Changing a nanobody against a Mesorhizobium 4'-phosphopantetheinyl transferase superfamily protein

Target sequence: MPARDIEVSQSHSHDWSAVAVSAVGLIGIDIERWHPLANYRQLARHIMTDREVRMFEDIPRELSARKFLELWTRKEAVLKCVGHGLQQDPLTLHTGWDEQAVQFGGLHYYLHALPIRGELIGHVASHHPRKIIMRTLPSQFDVQLGQPDTT

Starting nanobody, numbered sequentially rather than by an antibody scheme: DVQLVESGGGSVQAGGSLRLSCAASGRNTFFANAAWFRQAPGKEREFVVAISQIRESTSYADSVKGRFTISVDNAKDTVYLQMNSLKPEDTAVYYCAASQMRPSSRDDYAYWGLGTQVTVSS

Predicted starting complex, target first:
């Protein structure tokens, strides 16, 4: 049967790409390969909410680059799910590191950490509380929104 | 409330060099992503180069690799494009673009300058 209104989001980092698809609304994906990031404290002030900055200051220095990229991929995924607009300002979006549902612009967004190991970090965001189905191909992750998460 | 203003364009003979500047002004002049695009008369605007400050990475169109270099000076809120070994086919209006979130296409850049003309004669 032909698909209707399939939404797609893409992300690329080094040798890897990720494609997320949804038949039930907008979807956002972001992946990042871990790397040293000398200016993460200065960058934090431009992308983290005040609450996130305070939480970030408590993180041991040796973990800071990874935790920064974890938060960044969470914010990128949500803002990609928001879609095209005049301005997408991460300073007004609180995701934290642990929240599975966040609010932005009066709407709810649901986050999933991608179950990947090693130096890759990734998140998917959607408008619906759905489980994800991930397939791994050479240098690519295919992610789909799955069954509704009814509890 | 953010403006991008390009400068440094002009005329140069083939093989020459130019350095374009893109100054940001307004409330929040930090941008995680900056890029240069160009448009020749009668043609579509095309990608030239982009930089991500968070990924600490750059991406160049094949036609300019090795000749052009993008850089950012956050103390001056300015993005630069160093253009070397210029060719007549580099003749275009060059536009600066910026965004906070990682763009996947030119439509994802939130801020654009008005452009600066670069003319390269044979």

All structures and binding outcomes here are computed predictions, not measurements.

1. In the starting binder, F30 of CDR1 rests against the target's helical L43 and H46, while Y111 of CDR3 makes no lasting contact. Does F30->V + Y111->W improve predicted binding? No, it declines, and the starting design remains the current lead. The candidate has no reliable pose. Valine may be too short to cover the helix as a ring does, though either change could be responsible.

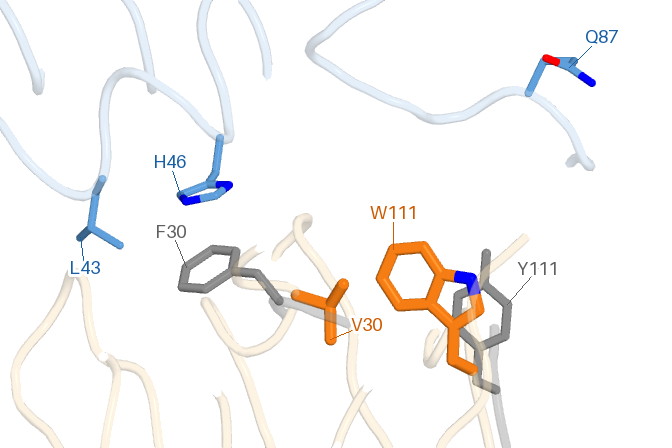
F30->V + Y111->W with target L43, H46 and Q87; in close-ups, old side chains are gray, new ones orange and target residues blue. In every panel, a dashed line is a polar contact in that particular model; the text goes by what most predictions agree on, which may be fewer bonds.

2. Binder F30 lies on target L43 and H46, and S104 in CDR3 has no steady partner. With F30->W + S104->P, would the binder be expected to hold more firmly? Yes, and this becomes the current lead. W30 also reaches target I47, while P104 grazes target G85. A broader ring may cover more of the helix and proline may stiffen the loop, but this candidate cannot separate the two.

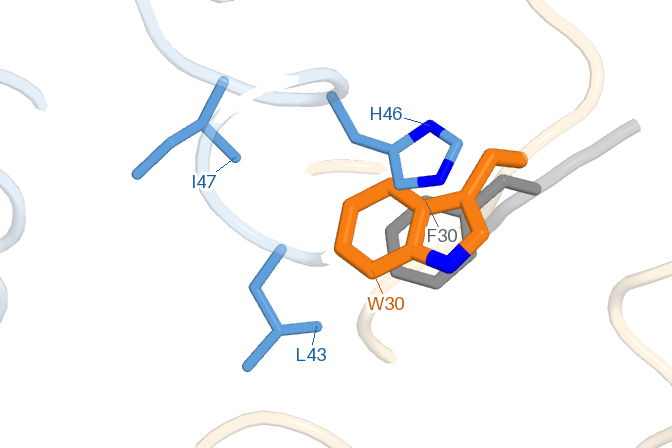
F30->W beside target L43, H46 and I47.

3. Binder W30 covers target L43, H46 and I47, and M101 in CDR3 nestles among target W72, K75, E76, L79 and P90. If we swap in W30->Y + M101->D, does the modelled hold differ? Yes, it is far weaker, and the lead stands. No dependable pose emerges. Aspartate plausibly brings an unwelcome negative charge into a largely nonpolar pocket beside acidic E76, although the tyrosine may share the blame.

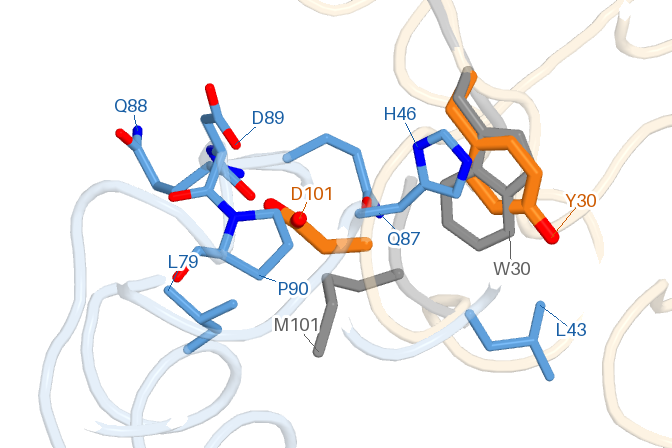
M101->D + W30->Y overlaid on the earlier pose, near target L43, H46, L79 and P90.

4. Binder W30 again starts against target L43, H46 and I47. How does W30->F alone compare with the current lead on predicted binding? Roughly level, so W30 stays. Phenylalanine reaches the same residues, suggesting that either ring serves. Since this candidate differs from the start only by P104, the proline may explain more of candidate 2's gain than the tryptophan does.

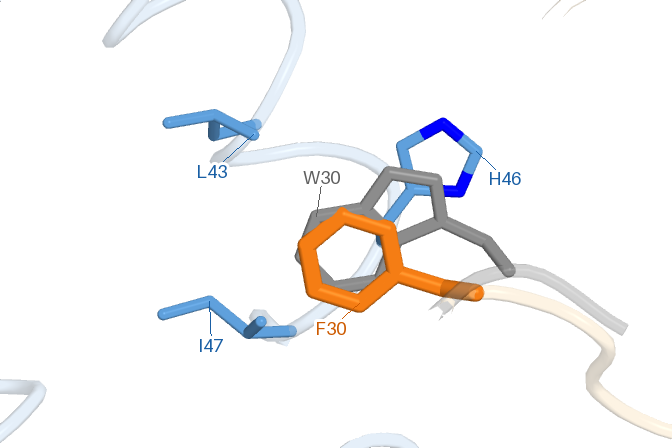
W30->F beside target L43, H46 and I47.

5. Binder I54 in CDR2 sits against target F68 and W72 and makes a backbone hydrogen bond to H35; binder M101 fills the pocket between target W72 and L79. Does I54->F + M101->W improve computed binding? No, it falls sharply, and the lead is unchanged. The model cannot place the candidate with confidence. Both changes put rigid rings where slimmer side chains fit, so crowding at either site is a reasonable guess.

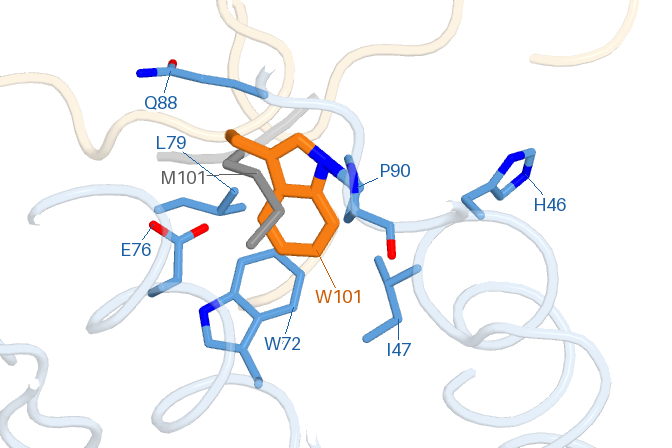
M101->W among target residues including W72, E76, L79 and P90.

6. In CDR2, binder Q53 brushes target L37, while E56 leans on L37 and hydrogen bonds to the backbone of target A38. Would Q53->W + E56->S give a firmer predicted hold? No, a looser one, so neither is kept. The pose is uncertain. Serine may fall short of the target loop that glutamate reaches, or tryptophan may be too bulky beside it.

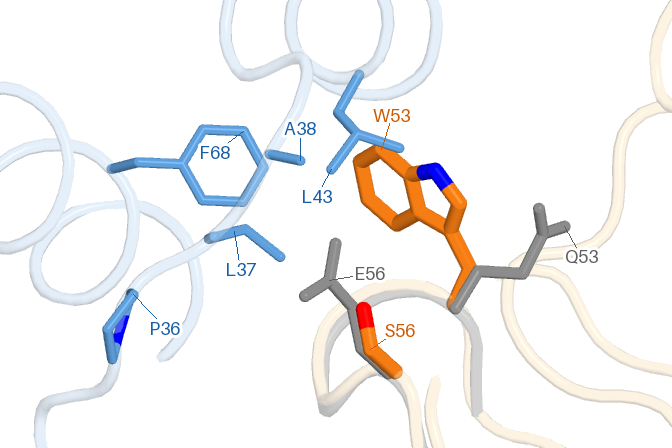
E56->S + Q53->W overlaid on the earlier pose, near target P36, L37 and A38.

7. Binder N28 in CDR1 hydrogen bonds to target D89, W30 covers the L43 helix, and S99 in CDR3 touches target Q87. Binder R102 forms salt bridges with target D30 and E32 and hydrogen bonds to S11 and E76. Does N28->D + W30->H + S99->D + R102->K alter the modelled hold? Yes, it weakens greatly, and the lead stays. No trustworthy pose is found. Aspartate at 28 could repel D89, and histidine offers the helix less nonpolar surface, but no single cause can be isolated.

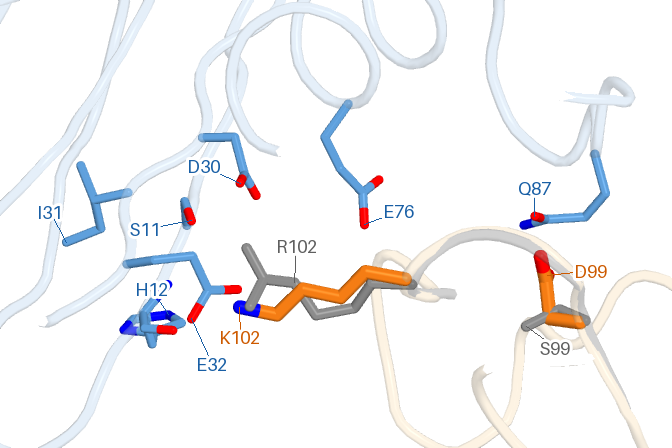
R102->K + S99->D overlaid on the earlier pose, near target S11, D30, E32, E76 and Q87.

8. Binder S99 rests on target Q87, which binder Y111 only skims. Where does S99->G + Y111->L stand against the current lead in predicted binding? Behind it, and both changes are dropped. The candidate lacks a convincing pose. Glycine may loosen CDR3, but such modest contacts do not clearly explain the loss.

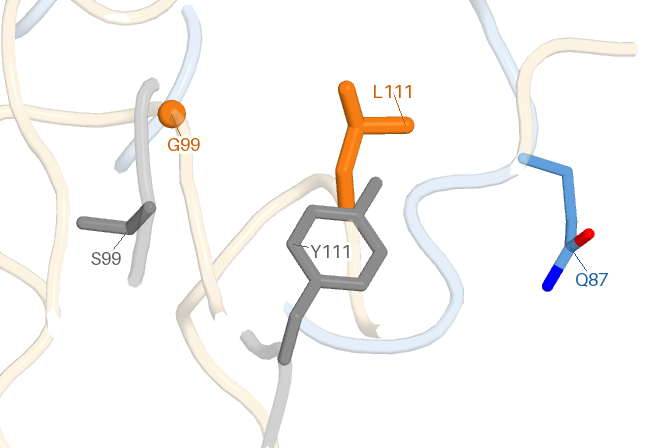
S99->G + Y111->L near target Q87.

9. Binder Q100 in CDR3 lies against target P90, at the start of a short helix. Does Q100->H improve predicted binding? Yes, and it is carried into a new lead. H100 still meets P90, and binder R102 gains a salt bridge to target E76. This gain belongs to a single change: the flat, less flexible ring may sit better here and help settle the neighboring loop.

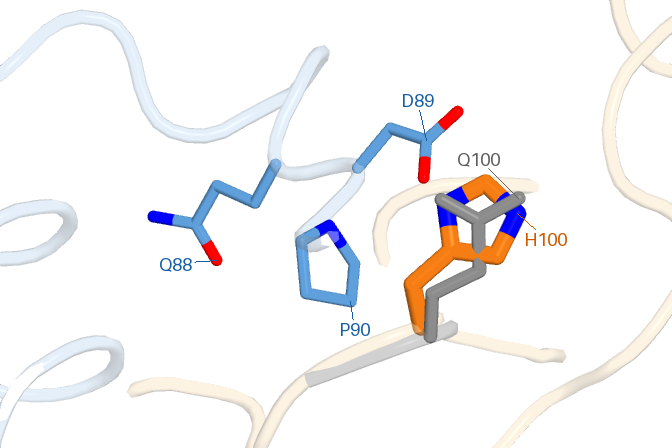
Q100->H beside target Q88, D89 and P90.

10. Binder R102 now has salt bridges to target D30, E32 and E76 and a backbone hydrogen bond to E76, but lies near the positive target K80. Binder P103 has no steady contact. With R102->T + P103->A, is a firmer hold expected? Yes, and this is the new current lead. T102 keeps the backbone bond and adds a side-chain hydrogen bond to E76. The salt bridges disappear, as do binder M101's contacts with target W72, K75 and P90. Relief from K80 repulsion may outweigh those losses, or alanine may let the loop sit more comfortably.

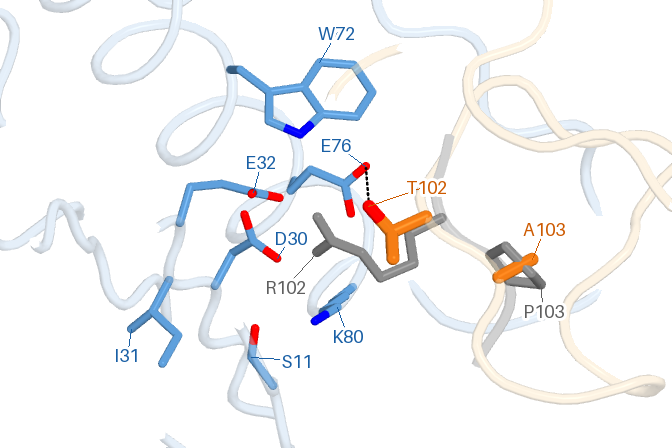
R102->T + P103->A near target D30, E32, E76 and K80.

11. Binder W30 covers target L43, H46 and I47, and I54 meets F68 and W72. Binder H100 now rests on target D89, and Y111 on Q87. If we introduce W30->Y + I54->L + H100->R + Y111->H, does the computed hold change? Yes, it drops steeply, and the lead stands. L54 adds target E32 and L69, and binder M101 shifts toward I47, W72 and K75. However, Y30 loses I47, R100 merely grazes Q87 and Q88, and H111 loses its contact. Those losses may dominate; leucine cannot be judged separately.

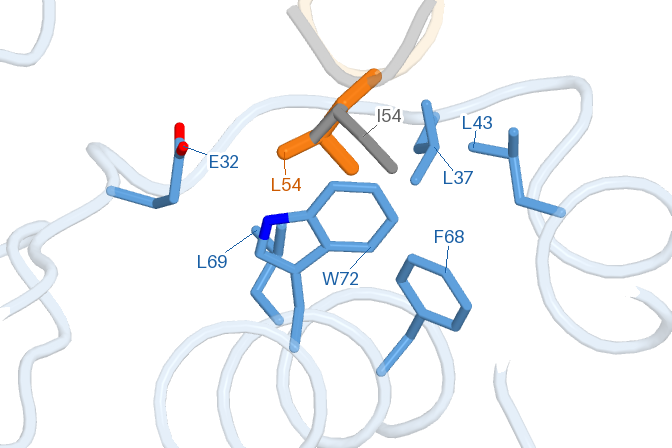
I54->L among target E32, F68, L69 and W72.

12. Binder I54 lies on target F68 and W72 with its backbone bonded to H35, E56 skims the P36 to A38 loop, T102 hydrogen bonds to E76, and Y111 touches Q87. How does I54->W + E56->R + T102->D + Y111->E compare in predicted binding? It trails the lead, which is retained. W54 touches more of the target and hydrogen bonds to E32, but loses the H35 bond. R56 only brushes L37, and E111 has no steady partner. D102 keeps the backbone bond yet puts a negative charge beside E76, a plausible penalty.

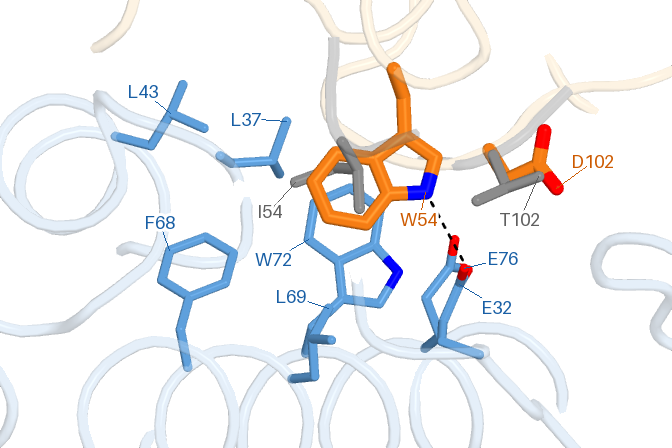
I54->W + T102->D near target E32, F68, W72 and E76.

13. Binder M101 now contacts target E76, L79 and Q88, while N33 and A34 in CDR1 and P104 in CDR3 make no lasting contact. Does N33->S + A34->V + M101->L + P104->D improve modelled binding? Yes, and all four pass into the current lead. L101 keeps methionine's partners and adds target P90. S33 and V34 stay off the target, and D104 grazes its H12. Branched leucine may fill the pocket more snugly, though the other changes could help by shaping the binder.

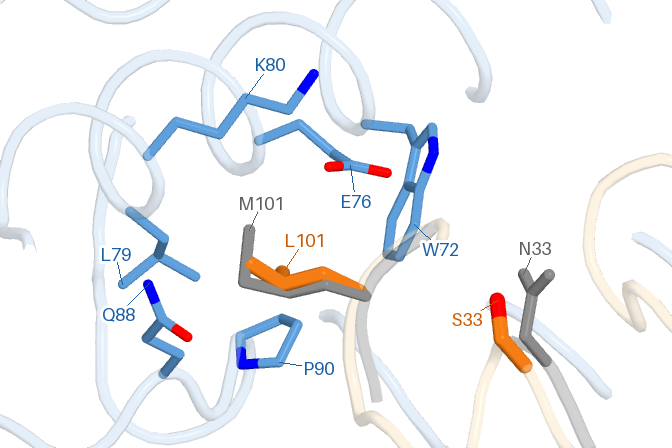
M101->L + N33->S, with target W72, E76, L79, Q88 and P90.

14. Binder R27 in CDR1 brushes target T92, I54 sits on F68 and W72, H100 lies along Q88 and D89, and Y111 now has no steady partner. Would R27->K + I54->R + H100->Y + Y111->E be predicted to hold more firmly? No, far less firmly, so the lead stays. No credible pose results. A charged arginine against the aromatic patch is a likely suspect, though it is not tested alone.

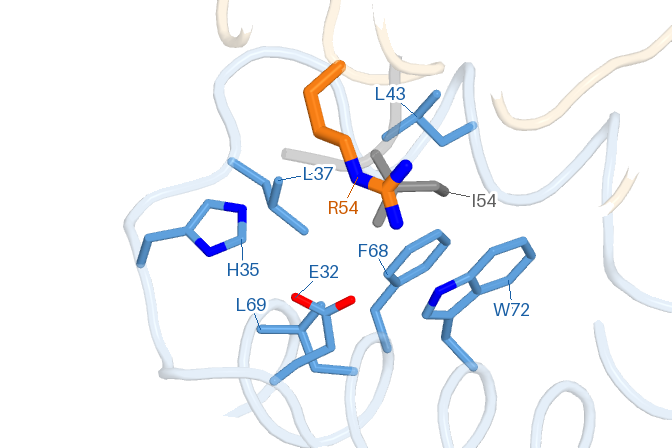
I54->R overlaid on the earlier pose, near target H35, F68, L69 and W72.

15. Binder I54 contacts target H35, F68 and W72, while its neighbor R55 forms a salt bridge with E32 and hydrogen bonds to the H12 backbone. Binder R27 and D104 lightly touch target T92 and H12, respectively. Does R27->S + I54->G + R55->Q + D104->G alter the expected hold? Yes, it becomes much weaker, and none is kept. G54 loses the aromatic contacts and the H35 bond, and Q55 keeps the H12 bond but not the salt bridge. S27 and G104 offer little. Stripping CDR2 of these anchors probably outweighs binder N28's new contacts with target H46 and L91.

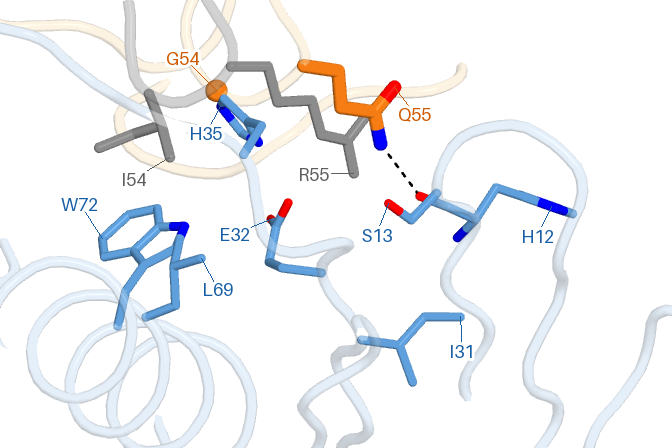
R55->Q + I54->G near target H12, E32, H35 and W72.

16. Binder N28 hydrogen bonds to target D89, A32 in CDR1 touches W72, E56 skims the P36 to N39 loop, and Y111 is free. How does N28->S + A32->I + E56->D + Y111->W fare on predicted binding? It falls behind, leaving the lead in place. I32 still meets W72 and W111 reaches Q87, but S28 loses the hydrogen bond and D56 leaves the loop. Binder W30 also loses target I47, and L101 loses Q88. The shorter polar side chains, or a nudge from bulkier I32, may be responsible.

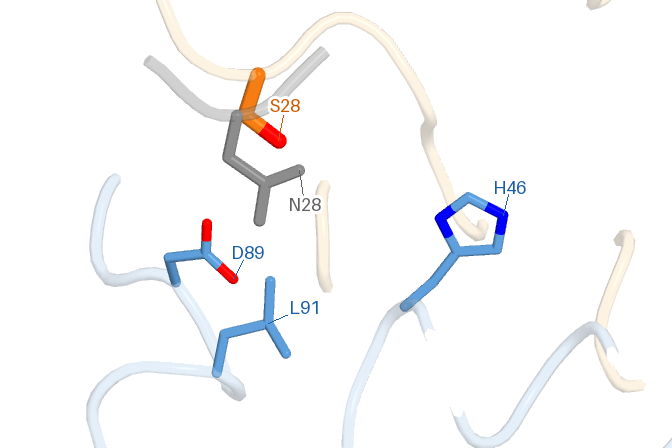
N28->S near target H46, D89 and L91.

17. Neither binder S57 in CDR2 nor D107 in CDR3 steadily contacts the target. Does S57->T + D107->S improve computed binding? No, it is on a par, and the lead is kept. T57 remains clear of the target and S107 only grazes its H84, as fits positions outside the main interface.

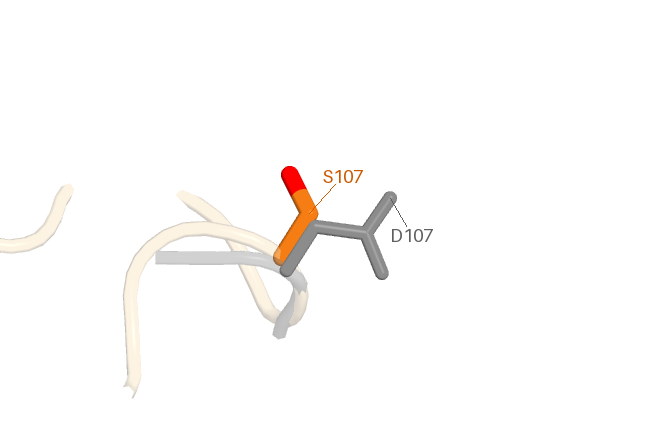
D107->S, with no target residue near enough to be drawn.

18. Binder H100 lies along target Q88 and D89, and L101 sits among E76, L79, Q88 and P90. With H100->S + L101->N, is the predicted hold firmer? No, about as firm as before, so the lead stays. S100 makes a backbone hydrogen bond to target Q87, and N101 hydrogen bonds to E76 and the Q88 backbone. Binder E56 and T102 gain bonds to target N39 and W72, respectively, while N28 loses D89. New polar contacts seem to offset the lost packing, so this pocket can apparently accept a neutral polar residue.

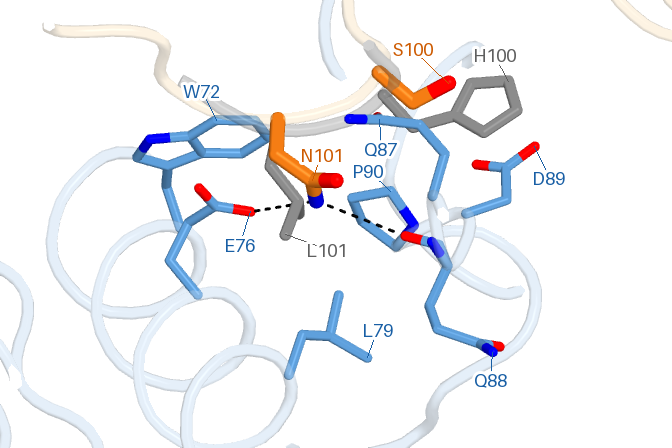
L101->N + H100->S near target E76, L79, Q87, Q88 and P90.

The best design is candidate 13, which differs from the start by F30->W + N33->S + A34->V + Q100->H + M101->L + R102->T + P103->A + S104->D. Its predicted binding is far better than the start's, and its modelled interface is moderately confident.

Final sequence: DVQLVESGGGSVQAGGSLRLSCAASGRNTWFASVAWFRQAPGKEREFVVAISQIRESTSYADSVKGRFTISVDNAKDTVYLQMNSLKPEDTAVYYCAASHLTADSRDDYAYWGLGTQVTVSS

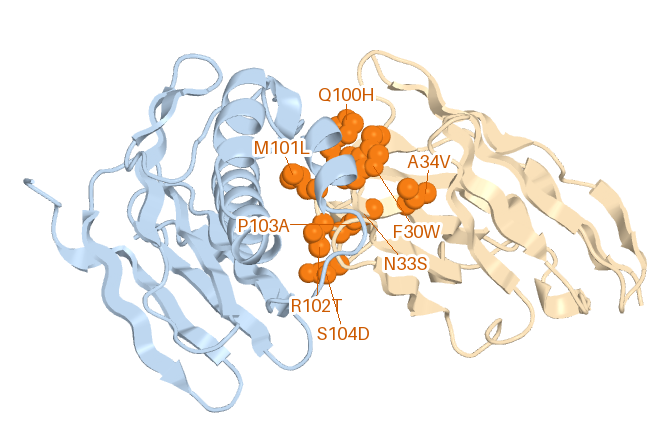
The final complex, with the target pale blue, the binder pale orange and side chains that differ from the start as orange spheres.

For this target, the predictions favor contacts from all three binder loops. In CDR1, they favor tryptophan or phenylalanine at 30 against target L43, H46 and I47, with N28 hydrogen bonding to D89 and small A32 beside W72. In CDR2, they favor keeping I54 on target F68 and W72, its backbone bonded to H35, and R55 paired with E32. In CDR3, they favor histidine at 100 along target Q88 and D89, a medium-sized uncharged residue such as leucine at 101 beside L79 and P90, and threonine at 102 hydrogen bonding to E76. Serine at 100 with asparagine at 101 is a roughly equal alternative.

The predictions argue against acidic side chains facing target E76 or D89, valine or more polar rings at binder position 30, tryptophan at 101, and replacing I54 with glycine, a charge or a large ring. These warnings come from combined changes, so they remain inferences. Extra contacts or salt bridges alone do not guarantee better predicted binding.